Side-chain changes in a nanobody against Pseudomonas FliT

A lone tyrosine lies among aliphatic and charged residues on the helical face of Pseudomonas FliT examined here. The binder was a 116-residue nanobody, numbered sequentially along its chain. Nothing was tested in the laboratory; all structures and effects on binding were computed.

Target sequence: MQEAIEKLESTQRALREALERQDWEAIGELDSLCRQVVDDVMAQGGKGDPEVLERLGELLALYREVLEACEAEKQQVGSELRQLRQASAGARAYQDAE

Starting nanobody: QVQLQESGGGLVQAGGSLRLSCVASGRTLSDDLMVWFRQAPGKERKFVAAIADDVTAYAESVKGRFTISRDNAKNTVHLQMNSLKPEDTAVYYCHSLDISSFRIYWGKGTQVTVSS

A model of the two together, with the target as the first chain:
């Protein structure tokens, strides 16, 4: 579990930094990485570890910040947002949250 | 359409208690990661507590004072907040993550104000 926590932390840090730079291409790549990291953690029983749950919760808060930033950017540069969503391939679950 | 709705906020004196509820429509929460966050004016959103199955996690600032629980029969998650302090004043948000689909849902929040 300590390795899973460290992987979640490094992924969260990278996503936070990309958001601060408004690097939407990097955010799209990190979205795919975050999804894979979460899948791996859950397959290893991370759901049963309170420290993993706290880290996952913090990642969830960051994802909401990403979605809110994407919505604000959409009003300014909608074509770039469409490219980001296309480049991130696979399900776009946060789009369904409306 | 999935919606989460928080309730139970309000004004309370320091040392008092409140019980927040988060009820979902449109999906069953029993398999989700459920998380409470709070956001004070002008500050970043902060983790408060999480529950998945029967495992719970708490931010250090609320350990021993707050308890998260889930009532699957009512499709509801609760946050029992005891020994409230003025620094607990914030809008409290309920979020869910559907782990299997990676869909994220959240509510509009409920205001908690703790006066001294």
């Amino acid at each position: 579990m300590q390795e899973a926590i460290e992987k979640l932390e490094s992924t969260q840090r990278a996503l936070r930094e990309a958001l601060e730079r408004q690097d939407w291409e990097a955010i799209g790549e990190l979205d795919s990485l975050c999804r894979q990291v979460v899948d791996d953690v859950m397959a290893q029983g991370g759901k049963g570890d309170p420290e993993v749950l706290e880290r996952l919760g913090e990642l969830l808060a960051l994802y909401r910040e990403v979605l809110e930033a994407c919505e604000a950017e959409k009003q300014q540069v909608g074509s770039e947002l469409r490219q980001l969503r296309q480049a991130s391939a696979g399900a776009r679950a946060y789009q369904d949250a409306e | 359409q999935v919606q989460l709705q928080e309730s139970g906020g309000g004004l309370v004196q320091a040392g008092g208690s409140l019980r927040l509820s988060c009820v979902a429509s449109g999906r069953t929460l029993s398999d989700d990661l459920m998380v409470w966050f709070r956001q004070a004016p002008g500050k970043e959103r902060k983790f408060v507590a999480a529950i998945a199955d029967d495992v719970t996690a708490y931010a250090e600032s609320v350990k021993g004072r707050f308890t998260i629980s889930r009532d699957n029969a009512k499709n509801t998650v609760h946050l029992q907040m005891n020994s409230l302090k003025p620094e607990d004043t914030a809008v409290y948000y309920c979020h869910s993550l559907d782990i299997s689909s990676f869909r994220i849902y959240w509510g509009k929040g409920t205001q908690v104000t703790v006066s001294s």

The nanobody's CDR2 lay near target Lys47 and Leu53, its framework against Gly57 and Arg64, and its CDR3 along Arg35, Val38, Leu60 and Tyr63. Each trial altered the template, meaning the best design so far, and was compared with it. All changes were in the binder.

Trial 1 combined V35F in CDR1 with A57F in CDR2. The valine had touched target Gly57, and the alanine target Pro50 and Glu54. The variant scored far below the template and could not be placed reliably. One or both rings were probably too bulky for these close approaches to the helix.

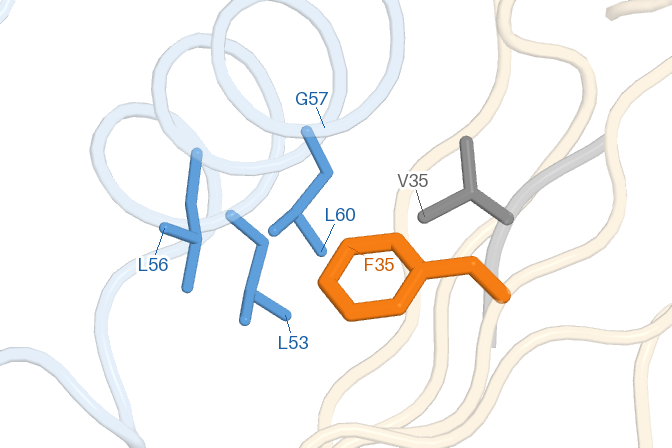
V35F near target Gly57 and Leu60, with the old side chain gray, the new one orange and target residues blue. The close-ups each come from a single predicted structure, whose polar contacts are dashed; the text follows the consensus of the predictions, so the two can differ.

Trial 2 paired L33K in CDR1 with F102N in CDR3, replacing residues that met target Leu56, and target Arg35 and Val38, respectively. Predicted binding was much weaker. No dependable complex emerged, perhaps because both changes put polar groups where nonpolar surfaces had met.

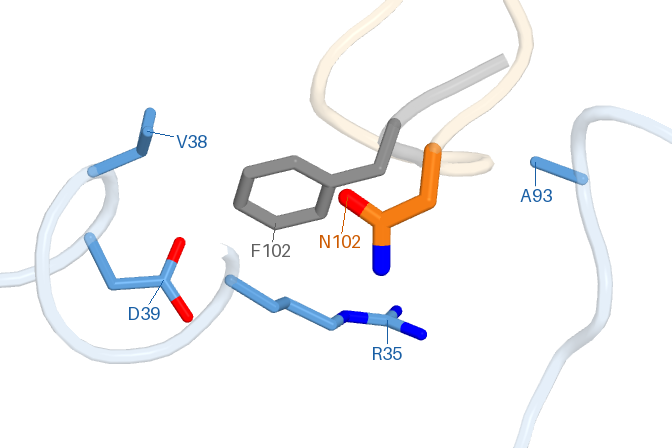
F102N, overlaid on the earlier pose, with target Arg35, Val38 and Asp39.

Trial 3 made the CDR3 changes L97P, at a contact with target Leu60, and F102Y, beside target Arg35 and Val38. It was predicted to bind worse. The tyrosine hydrogen-bonded to target Asp31 but left Val38. The proline still reached Leu60, yet contacts elsewhere with target Leu56, Gly57 and Arg64 disappeared, suggesting that it may have distorted the loop.

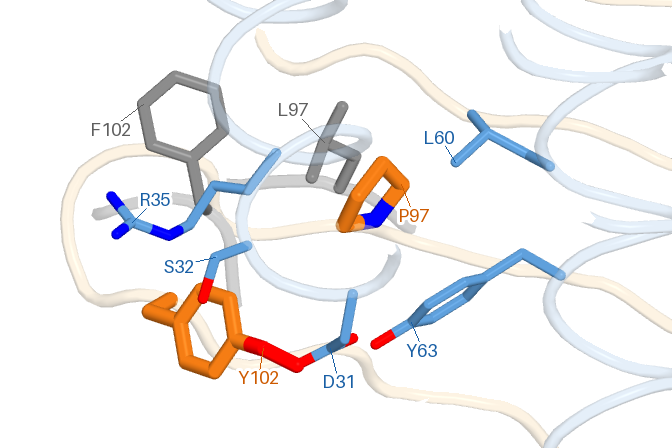
F102Y and L97P with target Asp31, Arg35, Leu60 and Tyr63, the old binder overlaid on the new pose.

Trial 4 introduced D53P in CDR2, where the aspartate formed a salt bridge with target Lys47. The change was expected to reduce affinity. Proline made no lasting contact, and binder Ala52 and Ile99 also lost Lys47, so both the missing charge and a constrained backbone could have contributed.

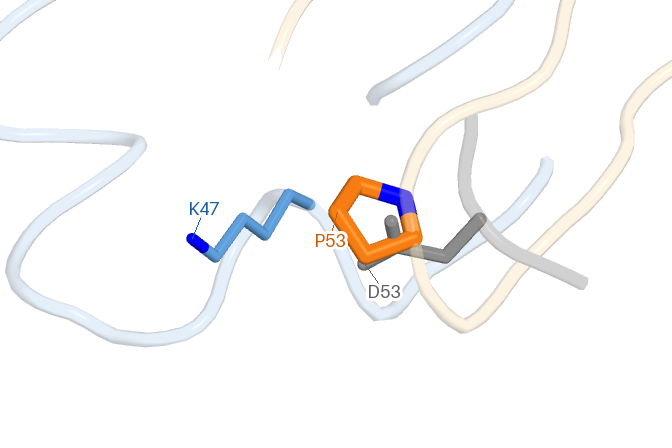
D53P beside target Lys47.

Trial 5 replaced the same aspartate through D53T and added I51Q, at a CDR2 residue that only grazed target Leu53. It scored level with the template. The glutamine remained peripheral and the salt bridge vanished, while binder Ser101 gained a backbone hydrogen bond to target Arg35. The bridge thus seemed dispensable, which pointed toward proline itself as the earlier problem.

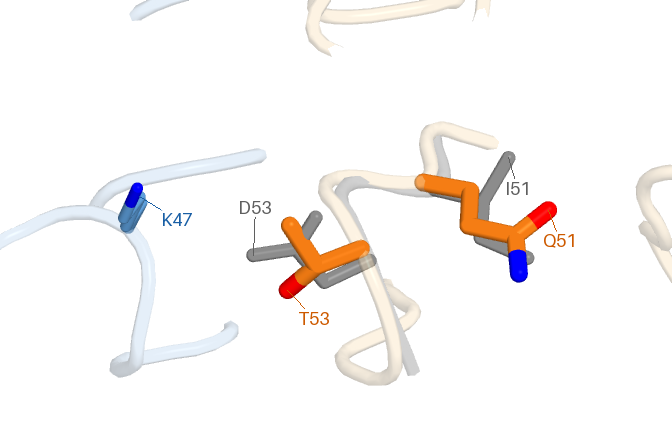
D53T and I51Q with target Lys47.

Trial 6 tested I104W, at a CDR3 residue resting against target Leu60 and Tyr63. Predicted binding was essentially unchanged. Tryptophan kept both partners, but binder Leu97 lost Leu60, so the extra bulk may merely have displaced a neighbor.

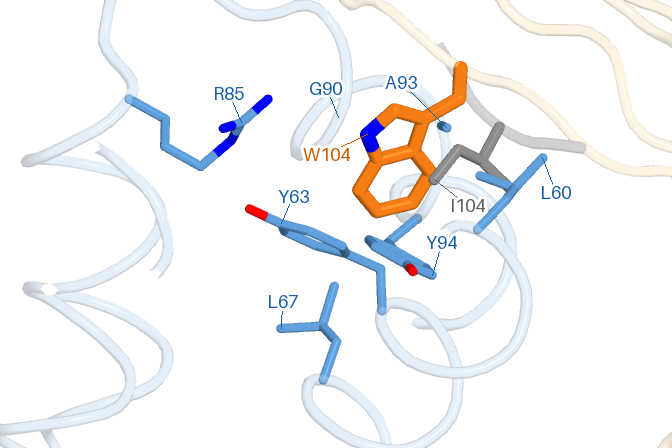
I104W with target Leu60, Tyr63 and Leu67.

Trial 7 enlarged that neighbor of target Leu60 with L97F. The variant was predicted to bind more tightly and became the template. Phenylalanine retained Leu60, while binder Ile99 lost target Lys47. With no new partner to explain the gain, a plausible reading was that the ring covered the leucine more fully.

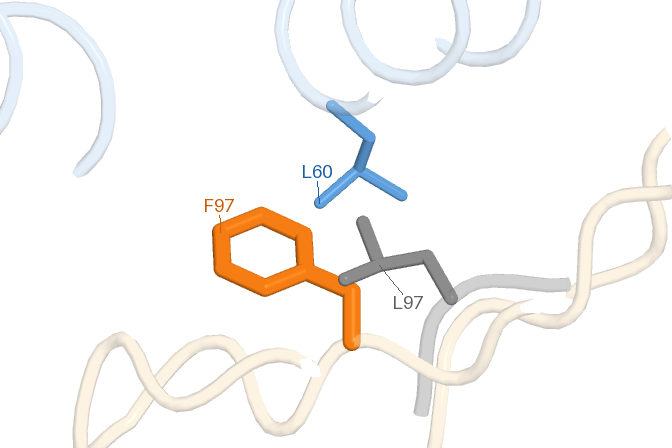
L97F beside target Leu60.

Trial 8 made T56V in CDR2, at the fringe of target Pro50 and Leu53. The score hardly moved. Valine stayed equally marginal, so exchanging a hydroxyl for a methyl group apparently buried little extra surface.

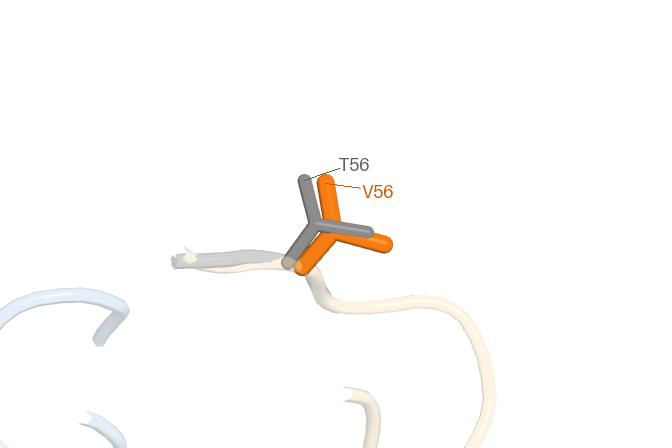
T56V, with no target residue near enough to draw.

Trial 9 combined V55N in CDR2 with F102W. The valine had touched target Gly48, Pro50 and Leu53, and the phenylalanine target Arg35, Val38 and Tyr63. The pair scored above the template and was carried forward with L97F. Asparagine hydrogen-bonded to the backbone of target Lys47. Tryptophan kept the old ring's partners, added target Cys34 and hydrogen-bonded to target Asp31, as its indole NH allows. Binder Ile99 also reached Val38, and Ser100 formed a backbone hydrogen bond with Arg35. Either change, or both, could have supplied the gain.

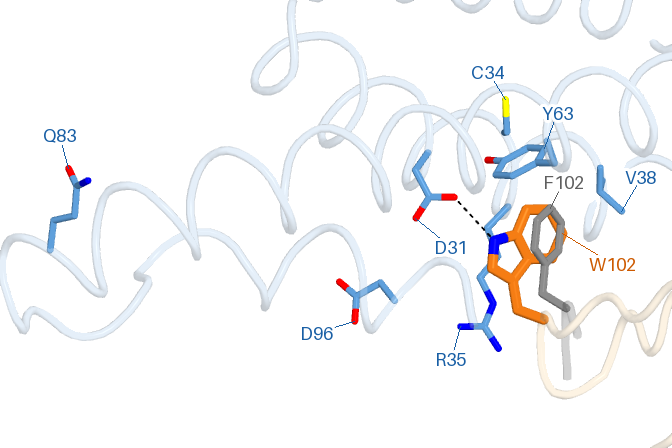
F102W with target Asp31, Cys34, Arg35, Val38 and Tyr63.

Trial 10 applied F97V and W102K, removing the rings at target Leu60 and at the patch around target Val38. The design was far inferior by the score. Its pose shifted, and lysine formed a salt bridge with target Asp39 while abandoning Asp31, Cys34, Val38 and Tyr63. Valine still touched Leu60, but binder Val35 and His95 no longer did. An exposed ion pair was probably poor compensation for the lost nonpolar burial.

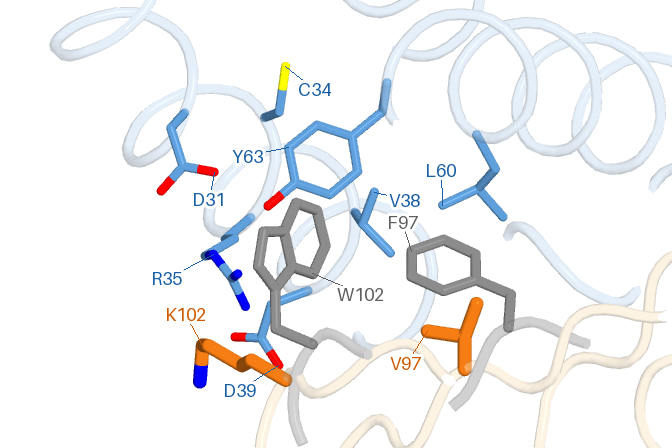
W102K and F97V with target Asp31, Arg35, Val38, Asp39, Leu60 and Tyr63.

Trial 11 joined N55D, at the hydrogen bond to the backbone of target Lys47, with R103L, at a CDR3 residue lacking a stable target contact. It was predicted to bind more weakly. Aspartate touched target Lys47 and Gly48 without that bond, consistent with a carboxylate's inability to donate one. Leucine found no partner, and nearby CDR3 contacts with target Arg35 and Val38 lapsed, so either change might have been responsible.

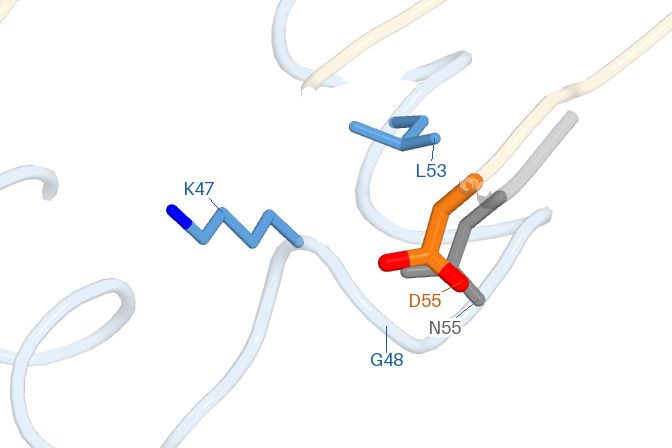
N55D with target Lys47, Gly48 and Leu53.

Trial 12 made A57G, beside target Pro50 and Leu53, and W102F, reverting the residue bonded to target Asp31. Lower affinity was expected for this pair. The pose moved and glycine scarcely reached its partners. Phenylalanine preserved the nonpolar contacts but not the hydrogen bond. Loss of either the alanine methyl or the indole donor could have loosened the fit.

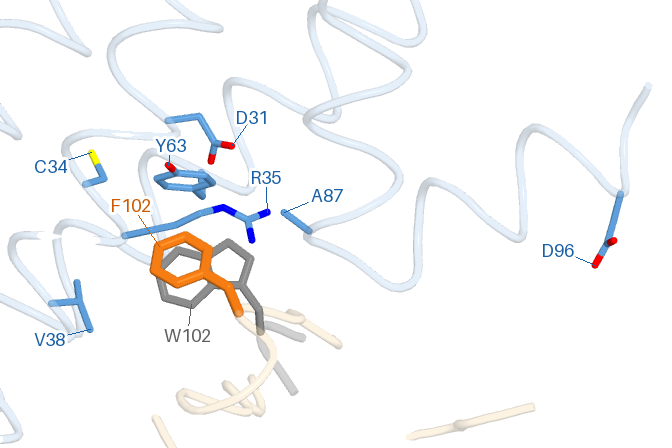
W102F with target Asp31, Cys34, Arg35, Val38 and Tyr63.

Trial 13 used D31K to reverse the charge of the binder's own Asp31, a CDR1 residue just brushing target Lys47. The variant scored on a par with the template. The new lysine had no persistent partner and presumably lay too far out for its charge to matter.

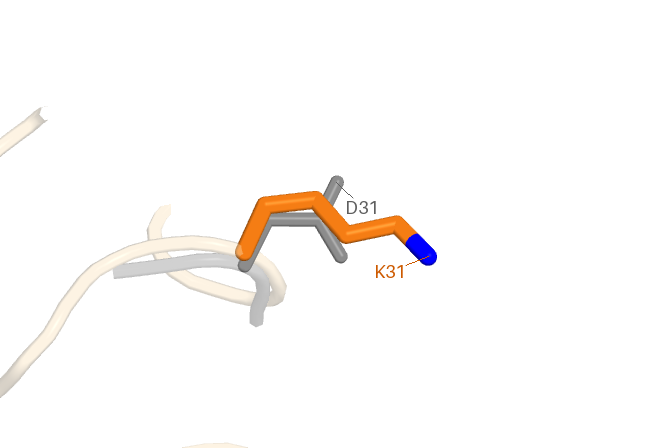
D31K in the binder, with no target residue within drawing range.

Trial 14 combined A52L, next to target Lys47, with F97M, over target Leu60. Predicted affinity held about steady. Leucine additionally reached target Leu53 and methionine kept Leu60, but the framework lost contacts, including the salt bridge from binder Arg45 to target Glu68. Gains and losses may have canceled.

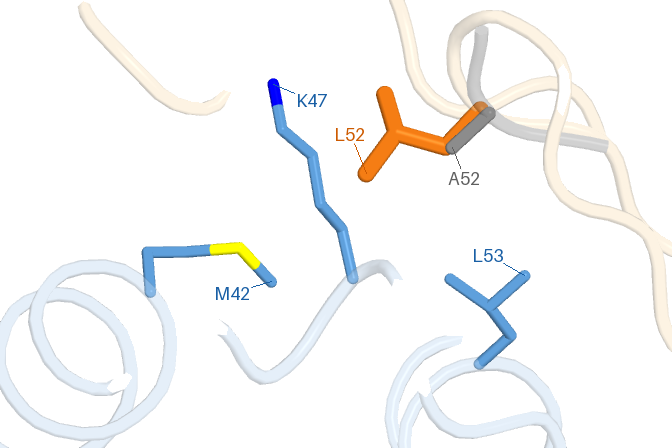
A52L with target Met42, Lys47 and Leu53.

Trial 15 paired D53Y, at the salt bridge to target Lys47, with I104V, where isoleucine now spanned target Leu60, Tyr63 and Leu67. The variant was predicted to bind much worse. Tyrosine merely lay against the lysine, and valine retained only Leu60. Since the bridge had been expendable in trial 5, the shortened side chain was a likely cause, although tyrosine's bulk could not be excluded.

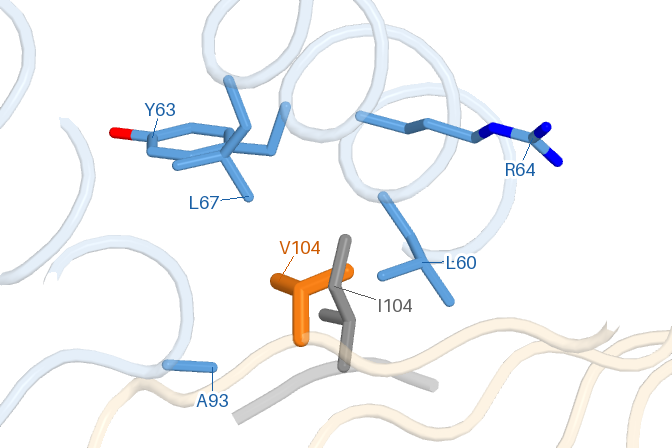
I104V with target Leu60, Tyr63 and Leu67.

Trial 16 tested R103Y, replacing the arginine that had no regular target partner. It scored below the template. Tyrosine found no partner either, while binder Ile99 lost target Val38 and Ile104 lost target Leu67. Direct contacts did not explain this; as in trial 11, removing the arginine may have disturbed CDR3 indirectly.

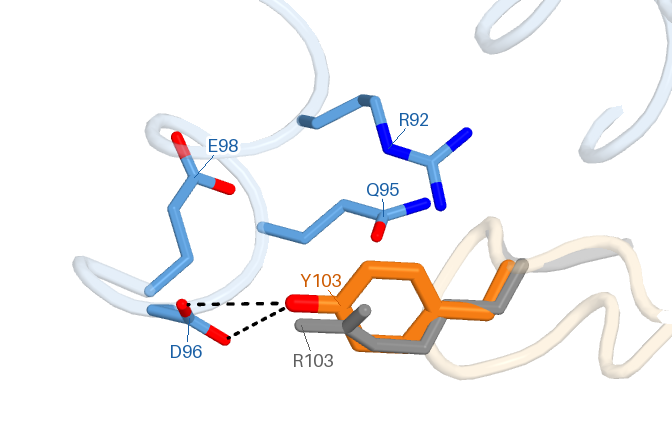
R103Y with target Arg92, Gln95, Asp96 and Glu98.

The best design came from trial 9 and carried V55N, L97F and F102W. It scored far above the starting nanobody, with a confidently predicted interface.

Final nanobody: QVQLQESGGGLVQAGGSLRLSCVASGRTLSDDLMVWFRQAPGKERKFVAAIADDNTAYAESVKGRFTISRDNAKNTVHLQMNSLKPEDTAVYYCHSFDISSWRIYWGKGTQVTVSS

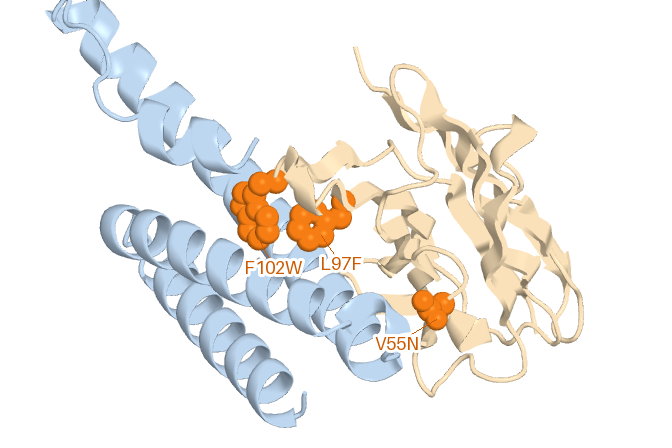
The final complex, with the target pale blue, the binder pale orange and the changed side chains as orange spheres.

Overall, the predictions favored broad nonpolar cover of target Val38, Leu60, Tyr63 and Leu67, with hydrogen bonds at the edges. In the binder, that meant phenylalanine at 97, the only gain isolated to a single change, and isoleucine or a larger nonpolar residue at 104. Tryptophan at 102, reaching target Asp31, and asparagine at 55, bonding to the target Lys47 backbone, were favored as a pair. The framework's contacts with target Gly57, Arg64 and Glu68 completed the interface, while binder positions 31 and 56 tolerated the changes tried.

The predictions argued against proline at binder position 53 and against replacing binder Arg103. On the less certain evidence of paired changes, they also disfavored rings at 35 and 57, glycine at 57, lysine at 33, tyrosine at 53, aspartate at 55, proline or valine at 97, asparagine or lysine at 102, and valine at 104.